Antibody Fv Variants Against the Flagellar Protein FliS

The target is the bacterial flagellar protein FliS.

Target sequence: MNIAFARNEYTNTKTNSLSSKAENFEAISFALDQLLNSMQGLRETSDIEQKDSCFEKSLTSIYFLQKCLDFEAGGELAKNLFRVYEFSRQAVLDFVLREKGSENMDKSIEYVTLIKEGWTEIESSL

Starting antibody Fv, VH and VL, each numbered sequentially from its first residue: VH: DVQLQESGPGLVKPSQSLSLTCSVTGYSITRYFHSSWIRQFPGNKLEWMGYIRYNGTTYFNPSLKSRFSITRDTSKNQFFLKLNSVTTEDTATYYCTRSIHFTHFFDFWGQGTSVTVSS VL: DIQLTQTTSSLSASLGDRVTISCRASQDVGYFLNWYQQKPDGTVKLLIYYVTMLQSGVPSRFTASGSGRDYSLAISNLEQEDIATYFCQQGGSSPWTFGGGTKLEIK

Here is the predicted structure of the unmutated complex.
Amino acid sequence: MNIAFARNEYTNTKTNSLSSKAENFEAISFALDQLLNSMQGLRETSDIEQKDSCFEKSLTSIYFLQKCLDFEAGGELAKNLFRVYEFSRQAVLDFVLREKGSENMDKSIEYVTLIKEGWTEIESSL
Amino acid sequence: DVQLQESGPGLVKPSQSLSLTCSVTGYSITRYFHSSWIRQFPGNKLEWMGYIRYNGTTYFNPSLKSRFSITRDTSKNQFFLKLNSVTTEDTATYYCTRSIHFTHFFDFWGQGTSVTVSS
Amino acid sequence: DIQLTQTTSSLSASLGDRVTISCRASQDVGYFLNWYQQKPDGTVKLLIYYVTMLQSGVPSRFTASGSGRDYSLAISNLEQEDIATYFCQQGGSSPWTFGGGTKLEIK
């Protein structure tokens, strides 16, 4: 899946209602930041309490981002974003629960970074 | 390998308490997972009863009206069901199950244990 | 509470057939619809989570889809081991609830 394509899909899903978009925009921006920071924290920390906190925040952010996608109105593009976030969940689980290397988590960070960059571009143009 | 195993009495008299044990191997109940009880009535209806989270906090199905509790022994990697004041309506197969935090699906199930509430 | 209705309680099909099992939710549960298989001996396994995601170890002949409140599980190339009861379950709103089940018999 094209990363730039996934970024545009989330953008299109959220641009259809100005009044609710302003409130959702800040919440989604926060969730994207929390997901990125927590996945970076998982990779970089050796402290068990901090690792558990990052695991919690990763899963909470992924759940929130997936729940915010409009299943009916979002079409194939919302389904693609859902799958990217599911890939992120599996990458986190592989790293933390299955003690796998960070390869898939590094890819997840890359994909989510591109999604966040696209999300930020929309904020700038408003 | 992940395994959950229920144990306890198969027969309980009305008005008494039902106590069941789930013994867990292959993962720790204190990290990342919720530990749940789900029961299946005669006629196939499934009911999620509640869970104890990895941090020890609980959340129960409101339908059980505070008759239900979940506790655990983390040193034995076990969690427990207690259901007070049982009636024949509590006759069911009881499963212990697991879910990953914030996923709301149950990826591993025990074999189930049949419990009959009868005089 | 969200009710899940599986209107077909029992279904009979031949080996090699394709069958579809339906589940209707009383309100929109979005992507948070899951499917389980219960074998005749009572053992339960997760098949599919979040509408379409195949659980590890489940054959690819199991597929699922959904739109709005209507969800379905499809089983292609039926095998003897597929004799089971199939349940949908929603994880969108607590308490988590299950459909009434669809029993599949092969004949």

Every structure described here, and every effect on binding, comes from a computed score of the interface and not from a laboratory measurement.

1. The variant carried three mutations: tyrosine in place of VH Phe105, phenylalanine in place of VL Tyr31 and glutamate in place of VL Thr52. It ranked better than the starting design and became the incumbent, with all three carried forward. VL Thr52 had no steady contact with the target, whereas Glu52 formed a salt bridge with target Arg83. VL Phe31 kept the packing of Tyr31 on target Phe71 and Phe82 and added Lys79. VH Tyr105 only grazed target Gln90. The new pairing of opposite charges probably helped, but the mutations were not tested apart.

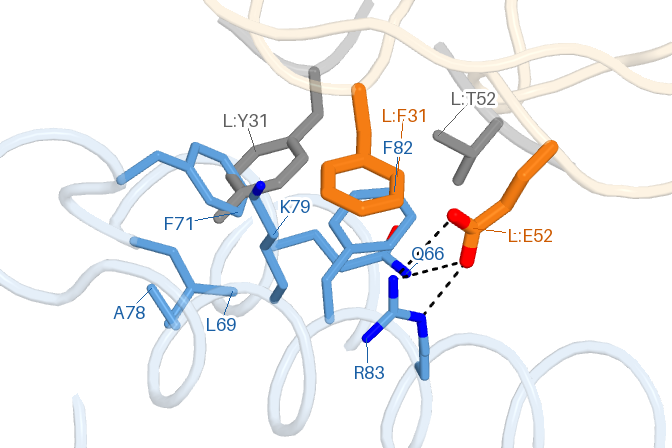
Phenylalanine in place of VL Tyr31 and glutamate in place of VL Thr52 (old side chains gray, new ones orange), near target Phe71, Lys79, Phe82 and Arg83 (blue). Only one of the repeated predictions is pictured each time, with dashes for its possible hydrogen bonds; the text counts only contacts that most of the models share.

2. Here asparagine stood in place of VH Arg31, methionine in place of VH His104 and alanine in place of VL Tyr50. The variant was predicted to bind far worse, and the incumbent stayed. Before the change, VH Arg31 had a salt bridge with target Asp52, VH His104 packed on target Tyr63, and VL Tyr50 lay against target Phe82, Glu86 and Arg89. The model could not place any of the three replacements with confidence. Loss of charge at one site and of bulk at another may both have contributed; the combination cannot separate them.

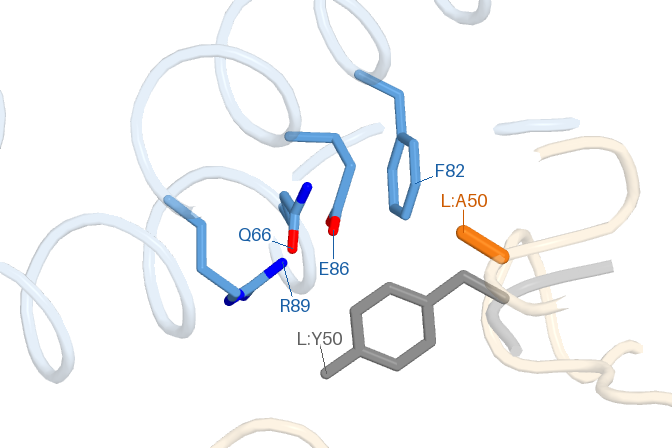
Alanine in place of VL Tyr50, with target Phe82, Glu86 and Arg89.

3. A single mutation was tried, glutamine in place of VH Phe102. This variant ranked better than the incumbent and replaced it. Phe102 had packed on target Thr60 and Tyr63; Gln102 packed on target Leu59 and Thr60. Around it, VH His101 gained a hydrogen bond to Thr60, VL Phe32 gained packing on Tyr63, and the backbone of VL Gly91 gained a hydrogen bond to Tyr63. A plausible reading is that the less bulky glutamine let its neighbors settle closer to the target.

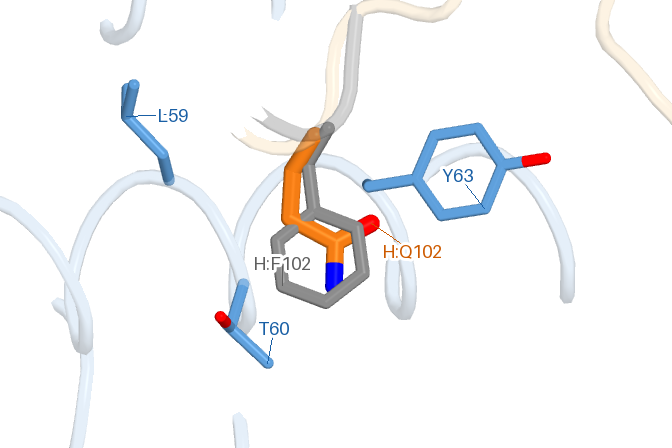
Glutamine in place of VH Phe102, with target Leu59, Thr60 and Tyr63.

4. With tryptophan in place of VL Phe32, the variant ranked about the same as the incumbent, which was kept. Phe32 had packed on target Tyr63, Gln66, Lys67 and Phe82, and Trp32 held all of these but Tyr63. Nearby, VH His101 lost its packing on target Glu56, VH Gln102 its packing on Thr60, and VL Gly91 its backbone hydrogen bond to Tyr63. Either large aromatic ring seems to suit this mixed patch, though the lost contacts make the even result hard to explain fully.

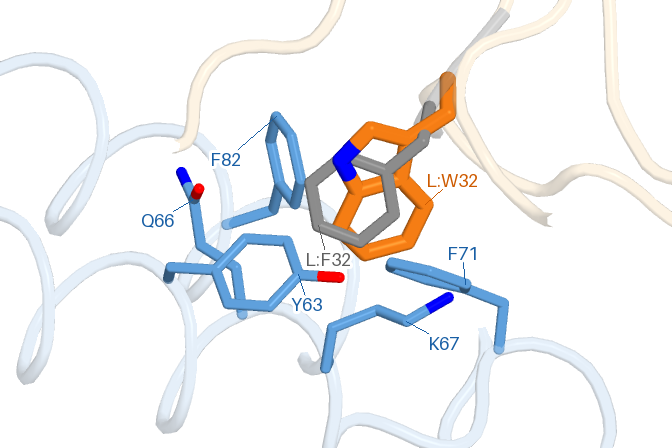
Tryptophan in place of VL Phe32, with target Tyr63, Gln66, Lys67 and Phe82.

5. Lysine in place of VH Arg31 was tested alone. It was predicted to bind worse, so arginine remained in the incumbent. Arg31 had formed a salt bridge with target Asp52; Lys31 made no steady contact with the target. VH His101 also exchanged its hydrogen bond to target Thr60 for one to Glu56. Since lysine is positively charged too, the result suggests that charge alone was not enough here, and that the larger head group of arginine mattered.

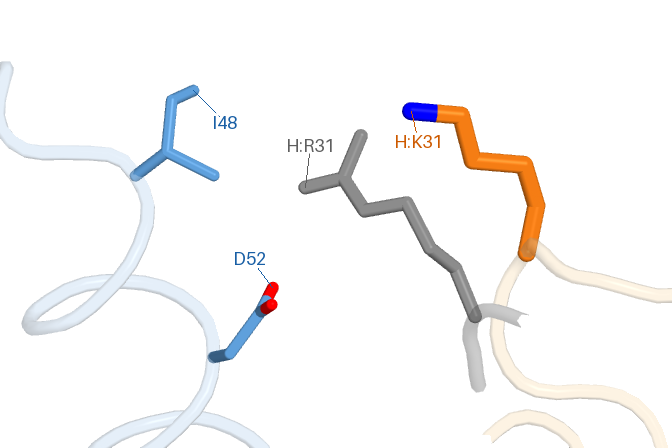
Lysine in place of VH Arg31, with target Ile48 and Asp52.

6. Four mutations were combined: phenylalanine in place of VH His101, tyrosine in place of VH His104, tryptophan in place of VL Phe32 and aspartate in place of VL Gly92. The variant ranked better, and all four passed into the new incumbent. VH Phe101 stayed on target Glu56 and Leu59 but lacked the hydrogen bond to Thr60. VH Tyr104 still packed on target Tyr63, and VL Trp32 kept the contacts of Phe32. VL Asp92 added a salt bridge with target Lys67 while its backbone kept a hydrogen bond to the same residue. That acidic side chain facing a lysine is a likely contributor, though it was not isolated.

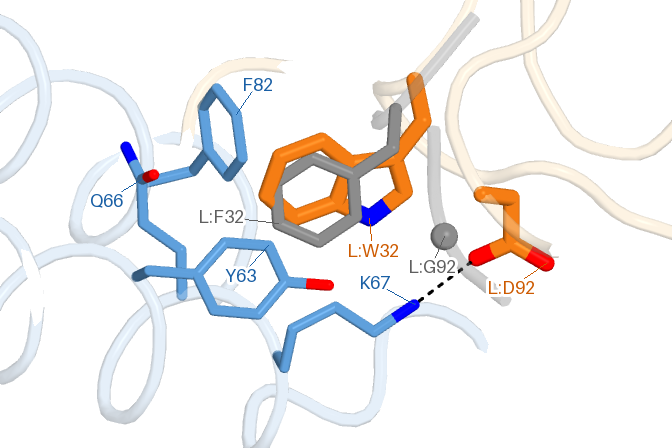
Tryptophan in place of VL Phe32 and aspartate in place of VL Gly92, with target Tyr63, Gln66, Lys67 and Phe82.

7. This variant put histidine in place of VH Phe101, leucine in place of VH Gln102, histidine in place of VH Tyr104 and phenylalanine in place of VL Trp32. No real difference from the incumbent was predicted, and the incumbent stood. VH His101 merely brushed target Leu59, and VL Phe32 gave up Tyr63 and Gln66. On the other side, VH Leu102 packed on target Leu59, Thr60 and Tyr63, and VH His104 held Tyr63. Gains and losses may have offset each other.

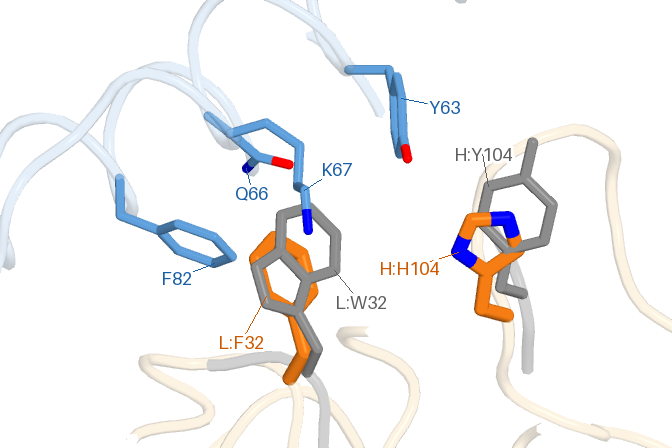
Phenylalanine in place of VL Trp32 and histidine in place of VH Tyr104, with target Tyr63, Gln66, Lys67 and Phe82.

8. Tyrosine in place of VH Phe33 left the predicted ranking about level, and the incumbent was retained. Both side chains packed on target Leu97. The aromatic ring common to the two probably supplied most of what this greasy contact needed, with the added hydroxyl making little difference.

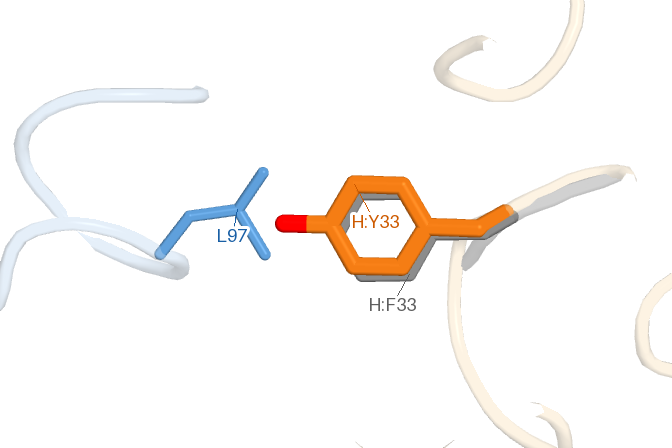
Tyrosine in place of VH Phe33, with target Leu97.

9. The mutations were leucine in place of VH Phe33, arginine in place of VH Gln102, phenylalanine in place of VH Tyr104 and methionine in place of VL Tyr50. Together they ranked far worse, and none was kept. VH Leu33 lost its steady contact with target Leu97, and VL Met50 packed only on Phe82, no longer on Glu86 or Arg89. VH Arg102 and VH Phe104 both still packed on target Tyr63. Loss of aromatic surface at VH 33 and VL 50 is a reasonable suspect, but four changes were made at once.

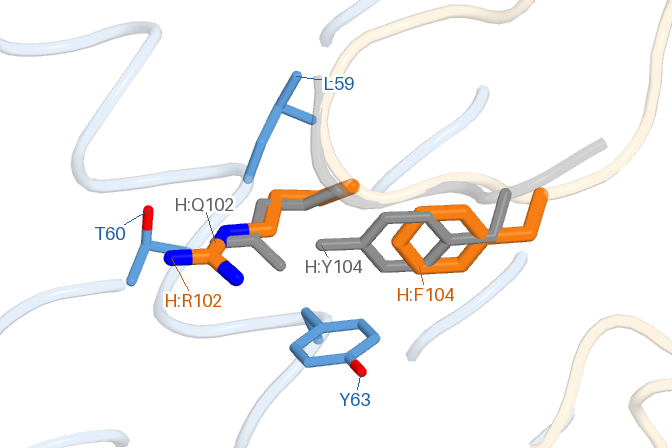
Arginine in place of VH Gln102 and phenylalanine in place of VH Tyr104, with target Leu59, Thr60 and Tyr63.

10. Methionine in place of VH Tyr54, isoleucine in place of VH Tyr104 and tryptophan in place of VH Tyr105 made up the next variant. It was predicted to bind worse than the incumbent, which remained. VH Met54 still packed on target Glu56 but lost the hydrogen bond of Tyr54, as expected of a side chain without a hydroxyl. VH Ile104 lost target Tyr63, and VH Trp105 made no steady contact. New contacts from VH Gln102 to Thr60 did not make up the difference.

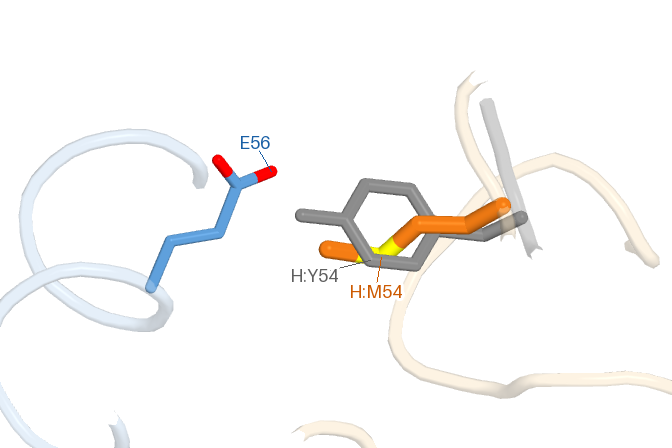
Methionine in place of VH Tyr54, with target Glu56.

11. In this variant serine stood in place of VH Tyr104, leucine in place of VL Phe31, phenylalanine in place of VL Tyr50 and glutamine in place of VL Glu52. The prediction was far worse binding, and the incumbent was unchanged. VH Ser104 no longer reached target Tyr63 steadily. VL Phe50 lost Arg89, while VL Leu31 kept all the contacts of Phe31. VL Gln52, being neutral, could offer target Arg83 a hydrogen bond but no salt bridge. How much each change cost is unknown.

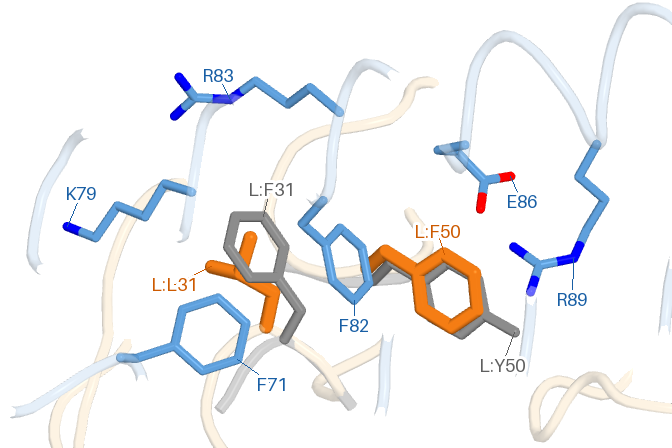
Leucine in place of VL Phe31 and phenylalanine in place of VL Tyr50, with target Phe71, Phe82, Glu86 and Arg89.

12. Arginine in place of VH Tyr54 was joined by alanine in place of VL Gly30, tryptophan in place of VL Phe31 and histidine in place of VL Tyr49. The variant ranked about the same, so nothing was carried forward. VH Arg54 formed a salt bridge with target Glu56 where Tyr54 had made a hydrogen bond. VL Ala30 packed on target Phe71, VL Trp31 extended its contacts to Arg83, and VL His49 bonded to Glu86 instead of Gln90. The contacts looked somewhat richer, and they do not explain why the ranking failed to rise.

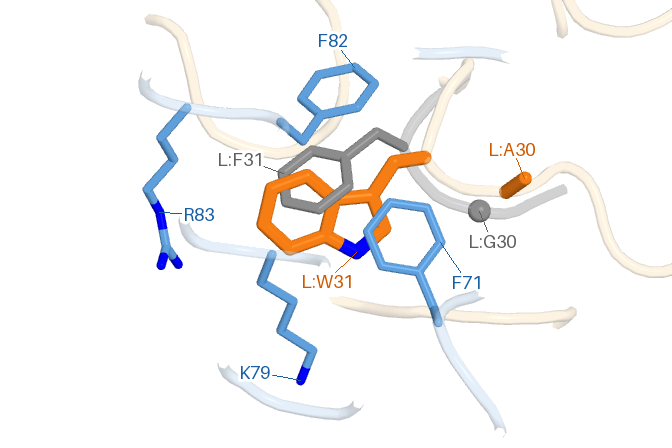
Tryptophan in place of VL Phe31 and alanine in place of VL Gly30, with target Phe71, Lys79, Phe82 and Arg83.

13. Tyrosine in place of VL Met53 was predicted to bind about as well as the incumbent, which stayed in place. Methionine and tyrosine alike packed on target Glu86, so this site appears to accept either side chain.

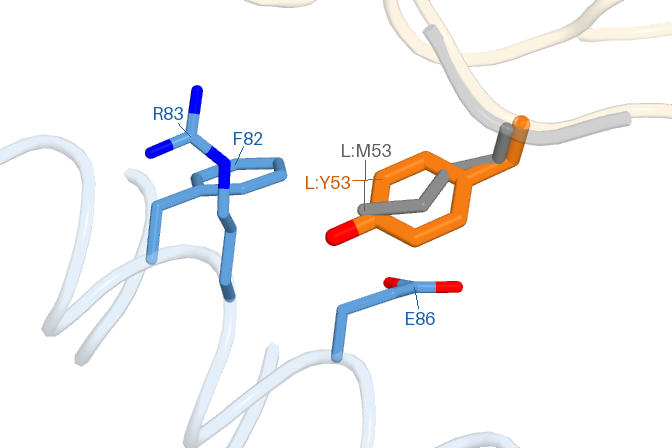
Tyrosine in place of VL Met53, with target Phe82, Arg83 and Glu86.

14. Serine in place of VH Thr103 also gave a ranking close to the incumbent's, and threonine was kept. Each residue made only marginal contact with target Arg89. VH Tyr105 did gain packing and a hydrogen bond to Arg89, yet the ranking hardly moved. The two side chains are small and polar, which fits the modest effect.

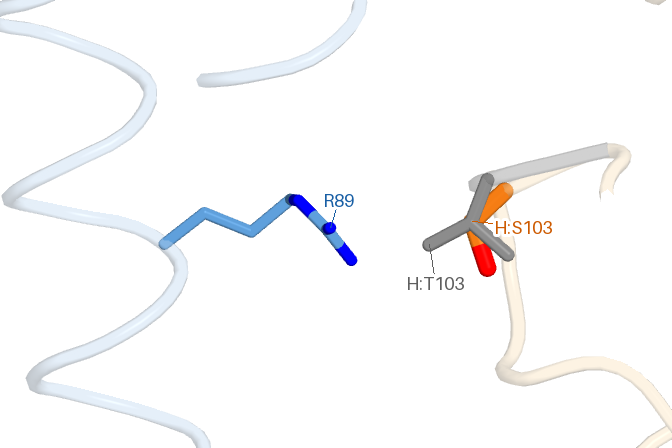
Serine in place of VH Thr103, with target Arg89.

15. Asparagine in place of VH Arg31, isoleucine in place of VH Phe33, valine in place of VL Gly30 and threonine in place of VL Phe31 were introduced together. This variant ranked far worse and was dropped. VH Asn31 lost the salt bridge with target Asp52, VH Ile33 lost Leu97, and VL Thr31 lost Lys79. VL Val30 gained packing on target Phe71. Removing the positive charge opposite Asp52 probably did harm, but its share cannot be measured here.

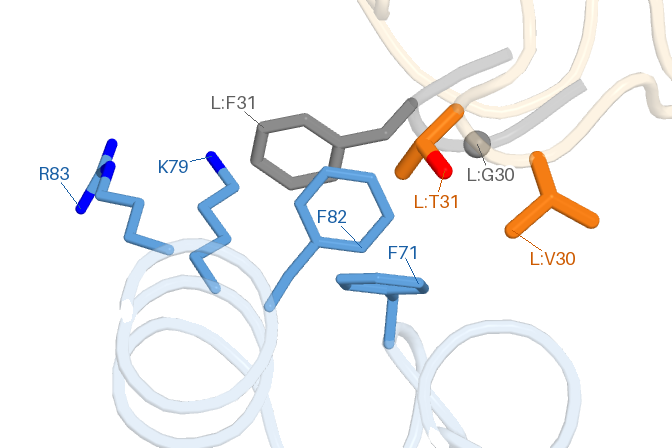
Threonine in place of VL Phe31 and valine in place of VL Gly30, with target Phe71, Lys79 and Phe82.

16. Tyrosine in place of VH Phe101, arginine in place of VL Gly30 and serine in place of VL Asp92 formed the next combination. It ranked worse than the incumbent, which was retained. VH Tyr101 kept target Glu56 and Leu59 and gained a hydrogen bond to Thr60, and VL Arg30 bonded to the backbone of Lys67 and Leu69. VL Ser92, however, scarcely met target Lys67. The missing negative charge may have outweighed the new hydrogen bonds.

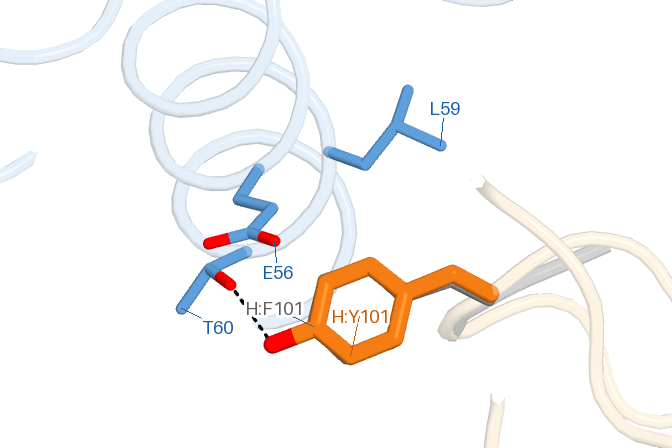
Tyrosine in place of VH Phe101, with target Glu56, Leu59 and Thr60.

17. The variant had histidine in place of VH Tyr105, arginine in place of VL Tyr50 and aspartate in place of VL Glu52. Worse binding was predicted, and the incumbent held. VL Arg50 formed a salt bridge with target Glu86 but sat close to Arg89, a like charge. VL Asp52 hardly reached target Arg83, perhaps because its side chain is shorter than glutamate's. VH His105 made no steady contact.

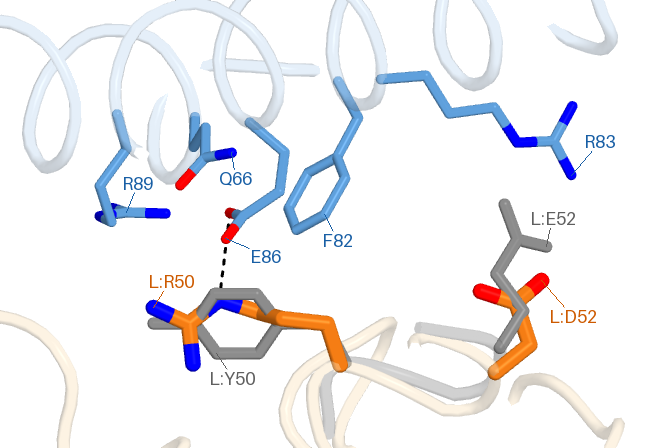
Arginine in place of VL Tyr50 and aspartate in place of VL Glu52, with target Phe82, Arg83, Glu86 and Arg89.

The best design overall was therefore the four-mutation variant of paragraph 6, built on the mutations kept from paragraphs 1 and 3. It was predicted to bind far better than the starting design.

Best design, VH and VL: VH: DVQLQESGPGLVKPSQSLSLTCSVTGYSITRYFHSSWIRQFPGNKLEWMGYIRYNGTTYFNPSLKSRFSITRDTSKNQFFLKLNSVTTEDTATYYCTRSIFQTYYFDFWGQGTSVTVSS VL: DIQLTQTTSSLSASLGDRVTISCRASQDVGFWLNWYQQKPDGTVKLLIYYVEMLQSGVPSRFTASGSGRDYSLAISNLEQEDIATYFCQQGDSSPWTFGGGTKLEIK

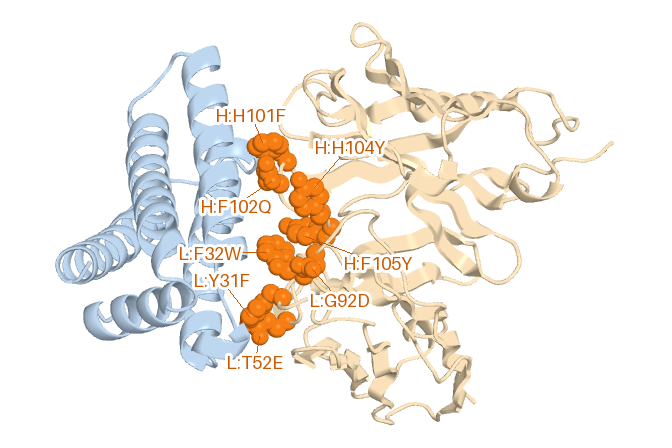
The whole final complex, target pale blue and binder pale orange, with the side chains that differ from the starting design shown as orange spheres.

What does FliS want from a binder? The predictions favor charges matched to its helices. Arginine at VH 31 faced target Asp52, and lysine alone could not replace it. Glutamate at VL 52 suited target Arg83, and aspartate at VL 92 suited Lys67; their replacements appeared only in combinations that ranked worse, so support there is less direct. Between the charges, aromatic side chains are favored: phenylalanine or tyrosine at VH 33 against Leu97, phenylalanine or tryptophan at VL 32 around Lys67 and Phe82, and tyrosine at VL 50 across Phe82, Glu86 and Arg89. Every replacement of VL Tyr50 came in a group that ranked worse. At VH 102, glutamine was favored over phenylalanine. At VH 104, tyrosine or histidine kept hold of Tyr63, while isoleucine and serine lost it. VH 103 and VL 53 tolerated the single changes tried. The predictions advise against losing charge at VH 31, trimming VL 50, or placing a positive charge beside Arg89.